The target is a protein kinase domain-containing protein from Nonomuraea, possibly a single domain of it.

Target sequence: QPGSLNLHLQQRAGAGVSLAWSLQVLDQVLAGLQAAALSDIIHLDIKPQNIVLDGPANIRIIDWGMSQLHQAGKSVSTVSPGGTKWFASPEQLGATDAAPSGLSDLYGVGALAYWLLTGQAPLRREIETTIGTDAGADLLQVRHLMQAGTRPERADHLTPNVPEHLGRLIDQWLNYTPTNRIPHGMNPTAALSWARTALS

Starting nanobody, numbered sequentially along the chain: EVQLVESGGGLVQPGGSLRLSCTTSTSIFDLYRMGWYRQAPGKQRELVASIITPRFTNYADSMKGRFTISRDNARNTVFLEMNNLTTEDTAVYYCNARGRYPVDDSPSYWGQGTQVTVSS

Predicted complex (target, then binder):
């Protein structure tokens, strides 16, 4: 997709992107998801290819096809071939019995944040150590890694410009268990509003 | 297209050290994750180490503590320092470049390889 976030970053020179710019992009993604949630719409396919830049720091979320399948009552626990495995939540990969929800979108934003700030999707570093090749892992290998309790290295440990509290926040959004992605006892409907406040 | 040229291989005694270098042809070197892989006869190519930044490195478990990957972005060069070498380290060592910010399996670029032989 021309103008997508992944193509934009793959063409930049030097060290990664600035923290400030990354936070602006993430806030706009959360704002778009928050607006959709007012109509009970969840995206379920948040990844860099589905974020389009419409100016220096203005973004648009595209490809709501997984949302249509979910609203039609079809299973969204299977990620399409050629995929989104690196940004899909454990529940979307079938690693747990939990149904996908708005908290699955929060995981997707966590994975996007991790990717923006470190240069790789979560768990990619860990699985490359395990399989030992330059070939990509398949969906079952990623699922098994999650089920085994493997956690991605904290973003703030890998990237010096990421503050510790942001690294902890991203790690929380990437929690295996959906309800642990938000503060204990919080209504899941408040998750995206909370996430925007926590990001700032 | 990225061209990769390895150097620094050779014959070394057990317990010895070698430093491998890999120089790239691209002016956008800092956009790449750089890595070293190796392949012994009859075995599959395996990761030795990779680096994005000095704090973002990855090592195969058997290499930790003996091998160190580093990069010099000003000279478009990645290094592998290999210490306490054993005969098990005998292999062809390949330099690899892969784009930063992968979303799926990204294409890799490979050097021709440099032979490392550890024998008395």
């Amino acid at each position: 997709q021309p103008g997508s976030l992944n193509l934009h970053l793959q063409q930049r020179a030097g060290a990664g992107v600035s923290l400030a710019w990354s936070l602006q992009v993430l806030d706009q993604v959360l704002a778009g998801l928050q607006a959709a949630a007012l109509s009970d719409i969840i995206h379920l396919d948040i990844k860099p290819q589905n974020i389009v830049l419409d100016g220096p720091a203005n973004i648009r979320i595209i490809d709501w096809g997984m949302s249509q399948l979910h609203q039609a009552g079809k299973s969204v626990s299977t990620v399409s071939p050629g995929g989104t495995k690196w940004f899909a939540s454990p529940e979307q990969l079938g690693a747990t019995d939990a149904a996908p929800s708005g908290l699955s979108d929060l995981y997707g934003v966590g994975a996007l944040a991790y990717w923006l700030l470190t240069g790789q999707a979560p768990l990619r570093r860990e699985i490359e150590t395990t399989i030992g090749t330059d070939a990509g892992a398949d969906l079952l290998q990623v699922r098994h890694l999650m089920q085994a309790g493997t956690r991605p290295e904290r973003a703030d440990h890998l990237t010096p410009n990421v503050p510790e509290h942001l690294g902890r926040l991203i790690d929380q959004w990437l929690n295996y268990t959906p309800t642990n992605r938000i503060p204990h006892g919080m209504n899941p409907t408040a998750a995206l509003s909370w996430a925007r406040t926590a990001l700032s | 297209e990225v061209q990769l040229v390895e150097s620094g291989g050779g014959l070394v005694q057990p317990g010895g050290s070698l430093r491998l270098s890999c120089t790239t042809s691209t002016s956008i070197f800092d956009l790449y994750r750089m890595g070293w892989y190796r392949q012994a006869p009859g075995k599959q190519r395996e990761l030795v180490a990779s680096i994005i930044t000095p704090r973002f490195t990855n090592y195969a478990d058997s290499m930790k503590g003996r091998f160190t990957i580093s990069r010099d972005n000003a000279r478009n060069t990645v290094f592998l320092e290999m210490n306490n070498l054993t005969t098990e380290d005998t292999a062809v060592y390949y330099c690899n470049a892969r784009g930063r910010y992968p979303v799926d399996d990204s294409p890799s670029y490979w050097g021709q390889g440099t032979q490392v032989t550890v024998s008395s």

All structures and binding changes described here are computed predictions rather than experimental observations.

## Design 1: F56Q, R100K and Y101F

With F56Q in CDR2 and R100K and Y101F in CDR3, predicted affinity rises sharply. F56 lies against target T118, Q120, R125 and L158; Q56 keeps the L158 contact and hydrogen-bonds to the T118 backbone. Position 100 only grazes the target as either residue.

F101 gives up the tyrosine's hydrogen bond to the target L116 backbone but keeps its main-chain bonds to Q10 and G119. Its ring stays among target L9, W115, L116 and G119, a largely nonpolar site, and also reaches V17. Elsewhere, binder S50 gains a hydrogen bond to target E128. No single mutation can be credited, and all three carry forward in the current lead.

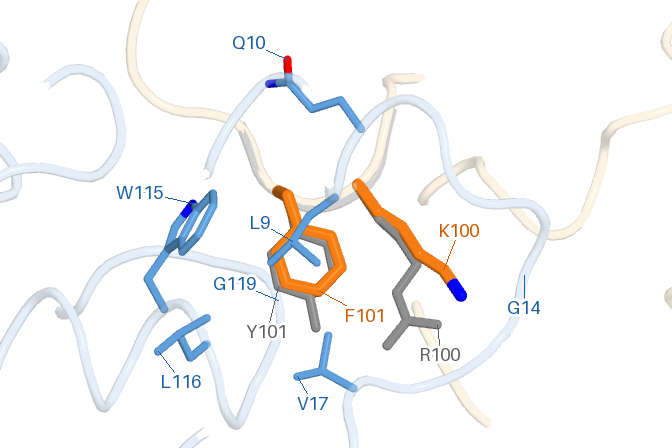
Y101F and R100K near target L9, Q10, W115, L116 and G119, with old side chains gray, new ones orange and target residues blue. Dashes in these pictures mark polar contacts in a single prediction; the text counts only contacts that most of the models share.

## Design 2: T57I

T57I, in CDR2, leaves predicted affinity essentially unchanged. Both residues bond to target R125 through their main chain, which needs no particular side chain. Binder Y37 and W110 gain contact with target D134 and binder R98 forms a salt bridge with E128, while binder S50 and N58 lose their hydrogen bonds to E128. The current lead retains T57.

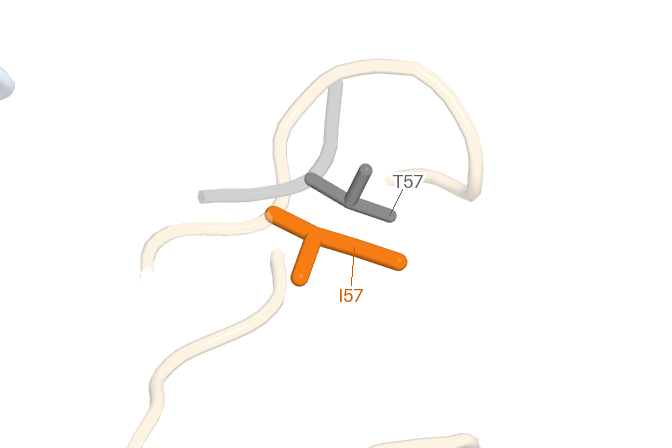
Close-up of T57I, with no target residue near enough to be drawn.

## Design 3: D30L, T57E and N58K

Combining D30L in CDR1 with T57E and N58K in CDR2 is expected to reduce affinity greatly. In the current lead, D30 touches target G14, T57 bonds to R125, and N58 hydrogen-bonds to both the R125 backbone and E128. The mutant cannot be placed reliably on the target, so its contacts are unknown. Losing the asparagine's bonds is a plausible cause, but the three effects cannot be separated, and none of the mutations is kept.

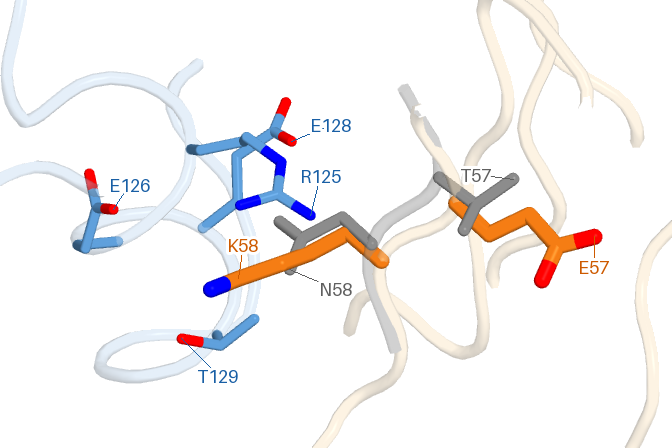
N58K and T57E beside target R125, E126, E128 and T129.

## Design 4: F101R

Predicted affinity falls steeply with F101R in CDR3. The phenylalanine sits among target L9, V17, W115, L116 and G119, whereas the arginine design yields no trustworthy binding arrangement. A charged group is costly to bury among nonpolar side chains, which probably explains the loss. F101 stays.

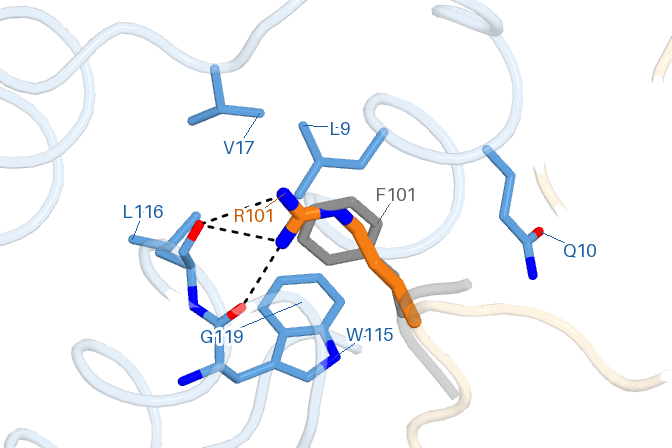
F101R with target L9, Q10, V17, W115, L116 and G119.

## Design 5: G99I

The CDR3 mutation G99I is expected to enhance affinity. Glycine makes no consistent contact, while isoleucine rests against target Q10. The added side chain likely buries more surface, and its branched shape may also restrain the loop. This design becomes the current lead.

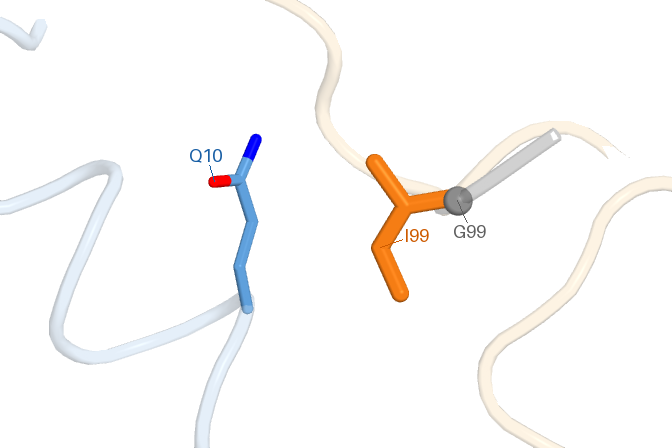
G99I next to target Q10.

## Design 6: V103F

V103F, further along CDR3, brings a large fall in predicted affinity. Valine fits against target N6, P48, Q49 and W115, but phenylalanine retains only Q49. New contacts from binder D104 to target G83 and the T84 backbone do not compensate. The ring appears too large for the space and may push the loop aside, so V103 is retained.

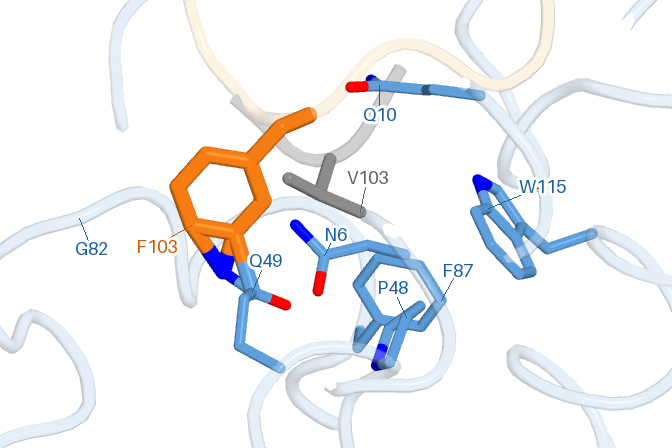
V103F among target N6, Q10, P48, Q49, G82, F87 and W115.

## Design 7: L31A

Shortening a CDR1 side chain with L31A makes little difference to predicted affinity. Leucine touches target R12, A13 and G14, and alanine only A13; binder D30 also loses contact with G14. These contacts seem to contribute little. The current lead is unchanged.

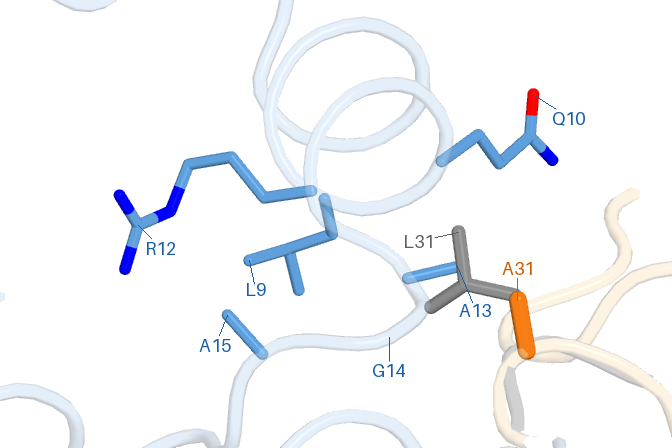
L31A beside target L9, Q10 and R12 through A15.

## Design 8: R55S

Predicted affinity holds steady with R55S in CDR2. Serine touches target P160 just as arginine does, suggesting that neither length nor positive charge is needed here. With nothing gained, R55 remains.

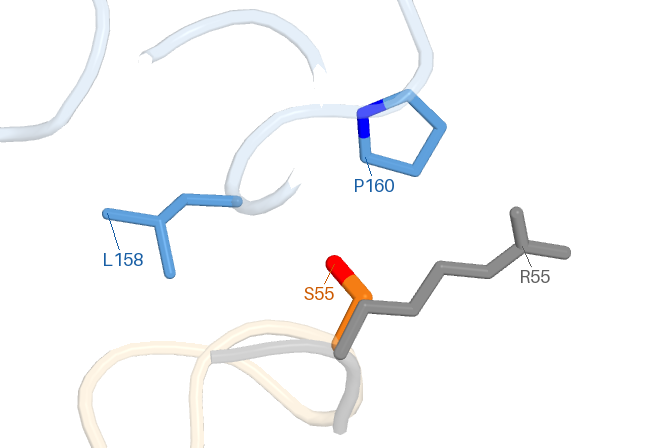
R55S near target L158 and P160.

## Design 9: S106D

With S106D in CDR3, predicted affinity rises. Serine has no lasting contact with the target, whereas aspartate hydrogen-bonds to Q10. A carboxylate is a good acceptor for a glutamine amide, so this bond is a likely source of the gain. Binder K100 also comes to touch target A13. D106 joins the current lead.

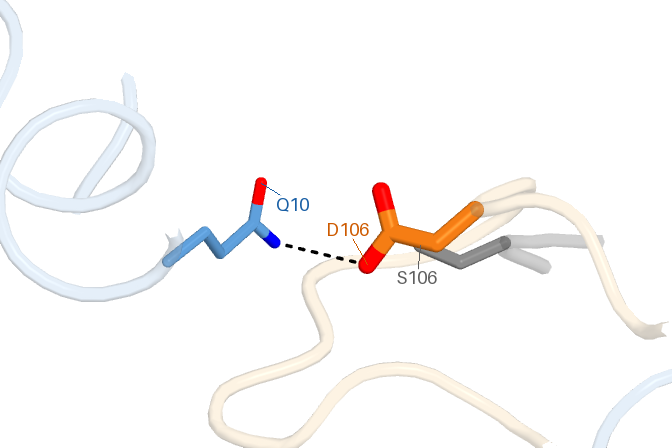
S106D next to target Q10.

## Design 10: P102D

Replacing the CDR3 proline through P102D is expected to enhance affinity. Proline lies against target Q120 and R124 and bonds to W115 through its backbone. Aspartate preserves that bond and forms a salt bridge with R124, so complementing the arginine's charge probably accounts for the improvement.

Other contacts shift too. Binder R55 bonds to the target H157 backbone, N96 meets target D134, and R98 meets target R124. Binder L31 and K100 leave target A13, and D104 loses its backbone bond to R124. This design is now the current lead.

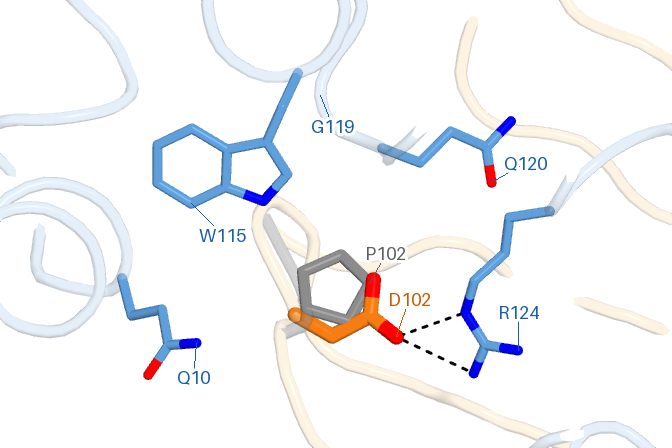
P102D with target Q10, W115, G119, Q120 and R124.

## Design 11: D30W

D30W, in CDR1, is expected to reduce affinity substantially. In the current lead, D30 forms a salt bridge with target R12; tryptophan instead lies against A13 and G14. The contacts of binder R55 with target H157 and binder N96 with target D134 disappear, although binder D104 gains a salt bridge with target K85. Such scattered changes suggest that the bulky ring shifts how the nanobody sits. The mutation is discarded.

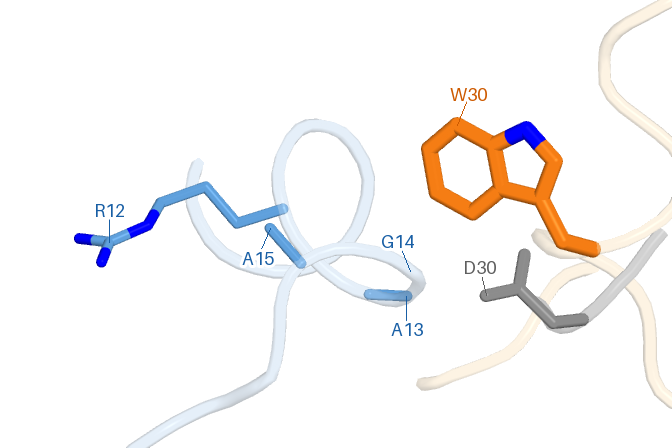
D30W beside target R12, A13, G14 and A15.

## Design 12: D30S

Predicted affinity scarcely moves with D30S. Serine only brushes target A13, and both the R12 salt bridge and the bond from binder R55 to target H157 are lost. Binder L31 regains target A13, and D104 hydrogen-bonds to target W86. The salt bridge therefore looks dispensable, which points to bulk as the likelier problem with tryptophan. The current lead keeps D30.

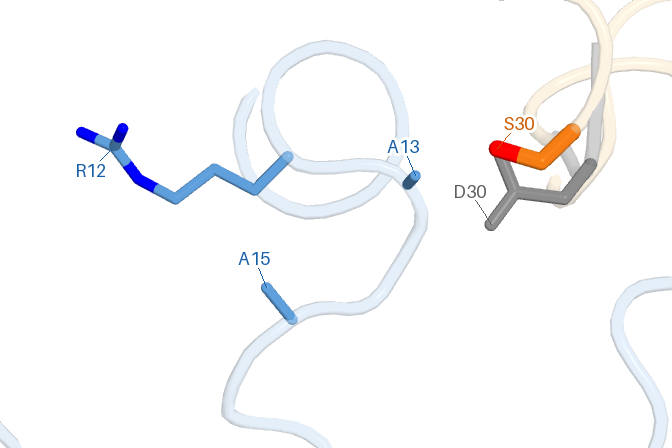
D30S near target R12, A13 and A15.

## Design 13: L31Y

L31Y produces no appreciable change in predicted affinity. Leucine now touches only target R12, while tyrosine spans Q11, R12 and A13. Binder F101 gains contact with target G14, and R55 loses its bond to target H157. Since alanine is also tolerated, side-chain size seems to matter little at position 31. L31 stays.

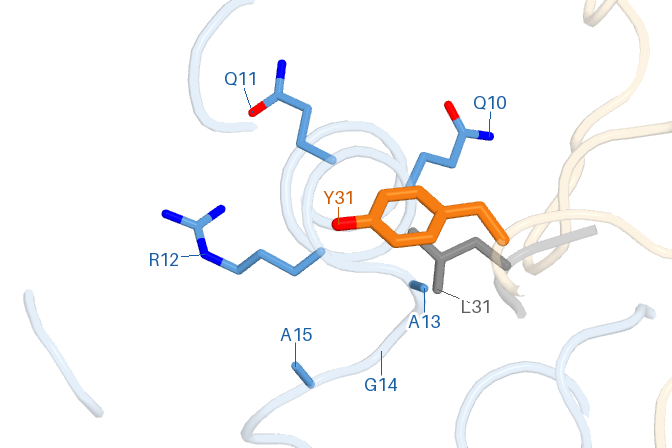
L31Y alongside target Q10 through A15.

## Design 14: T57L

T57L is expected to leave affinity about where it is. Like threonine and isoleucine, leucine bonds to target R125 through its main chain, and the extra nonpolar surface finds no partner. The mutation is not carried forward.

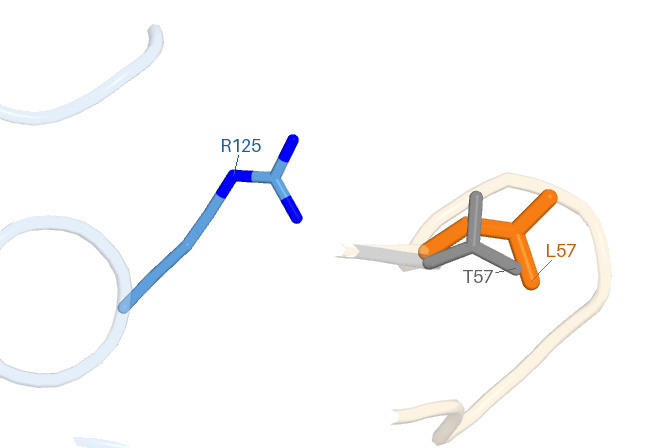
T57L near target R125.

## Design 15: F101V

F101V causes predicted affinity to fall markedly. Valine merely touches target Q10, giving up the ring's contacts with L9, W115, L116 and G119 and the main-chain bonds to Q10 and G119. Farther away, binder Y37 and N96 lose target D134 and R55 loses H157, while binder L31 gains target A13. Taken with the arginine result, this suggests that the site needs a side chain that is both large and nonpolar. F101 is retained.

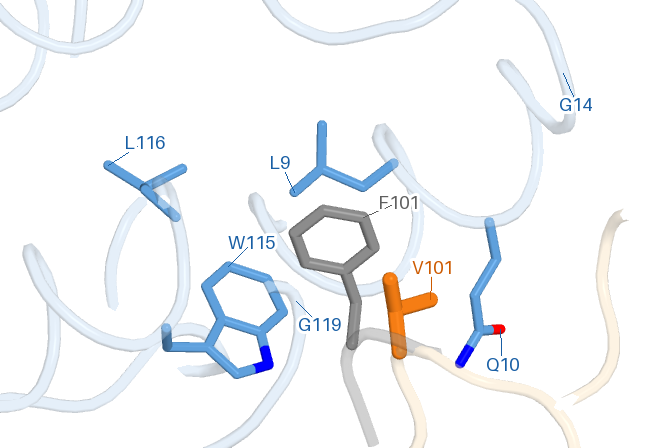
F101V with target L9, Q10, G14, W115, L116 and G119.

## What the predictions favor

Design 10 is the best overall, carrying F56Q, G99I, R100K, Y101F, P102D and S106D. Its predicted affinity is far higher than that of the starting nanobody, and its interface is modelled with confidence.

Final sequence: EVQLVESGGGLVQPGGSLRLSCTTSTSIFDLYRMGWYRQAPGKQRELVASIITPRQTNYADSMKGRFTISRDNARNTVFLEMNNLTTEDTAVYYCNARIKFDVDDDPSYWGQGTQVTVSS

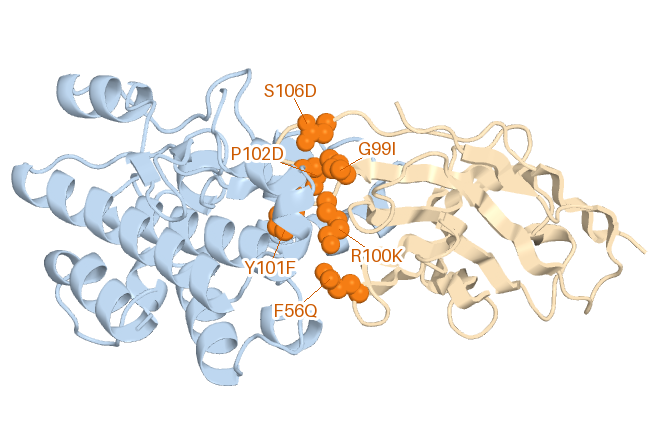
The whole final complex, with the target pale blue, the binder pale orange and side chains that differ from the start shown as orange spheres.

The predictions place the core of the interface in CDR3. They favor an aromatic ring at binder position 101, against target L9, W115, L116 and G119, and a compact nonpolar side chain at 103, beside target N6, P48 and Q49. Around this core, they favor aspartate at 102 to pair with target R124, and isoleucine at 99 and aspartate at 106 to engage target Q10.

A polar patch supports the core in the model. Binder R33, S50 and N58 engage target E128, Q56 bonds to the target T118 backbone, and Y37, N96 and S108 meet target D134. These residues seem worth preserving, although none is tested alone. Binder positions 31, 55 and 57 tolerate the single mutations tried without a predicted gain, and position 30 accepts aspartate or serine.

The predictions argue against a charged or small side chain at binder position 101, a bulky ring at 103 or 30, and the combination of D30L, T57E and N58K.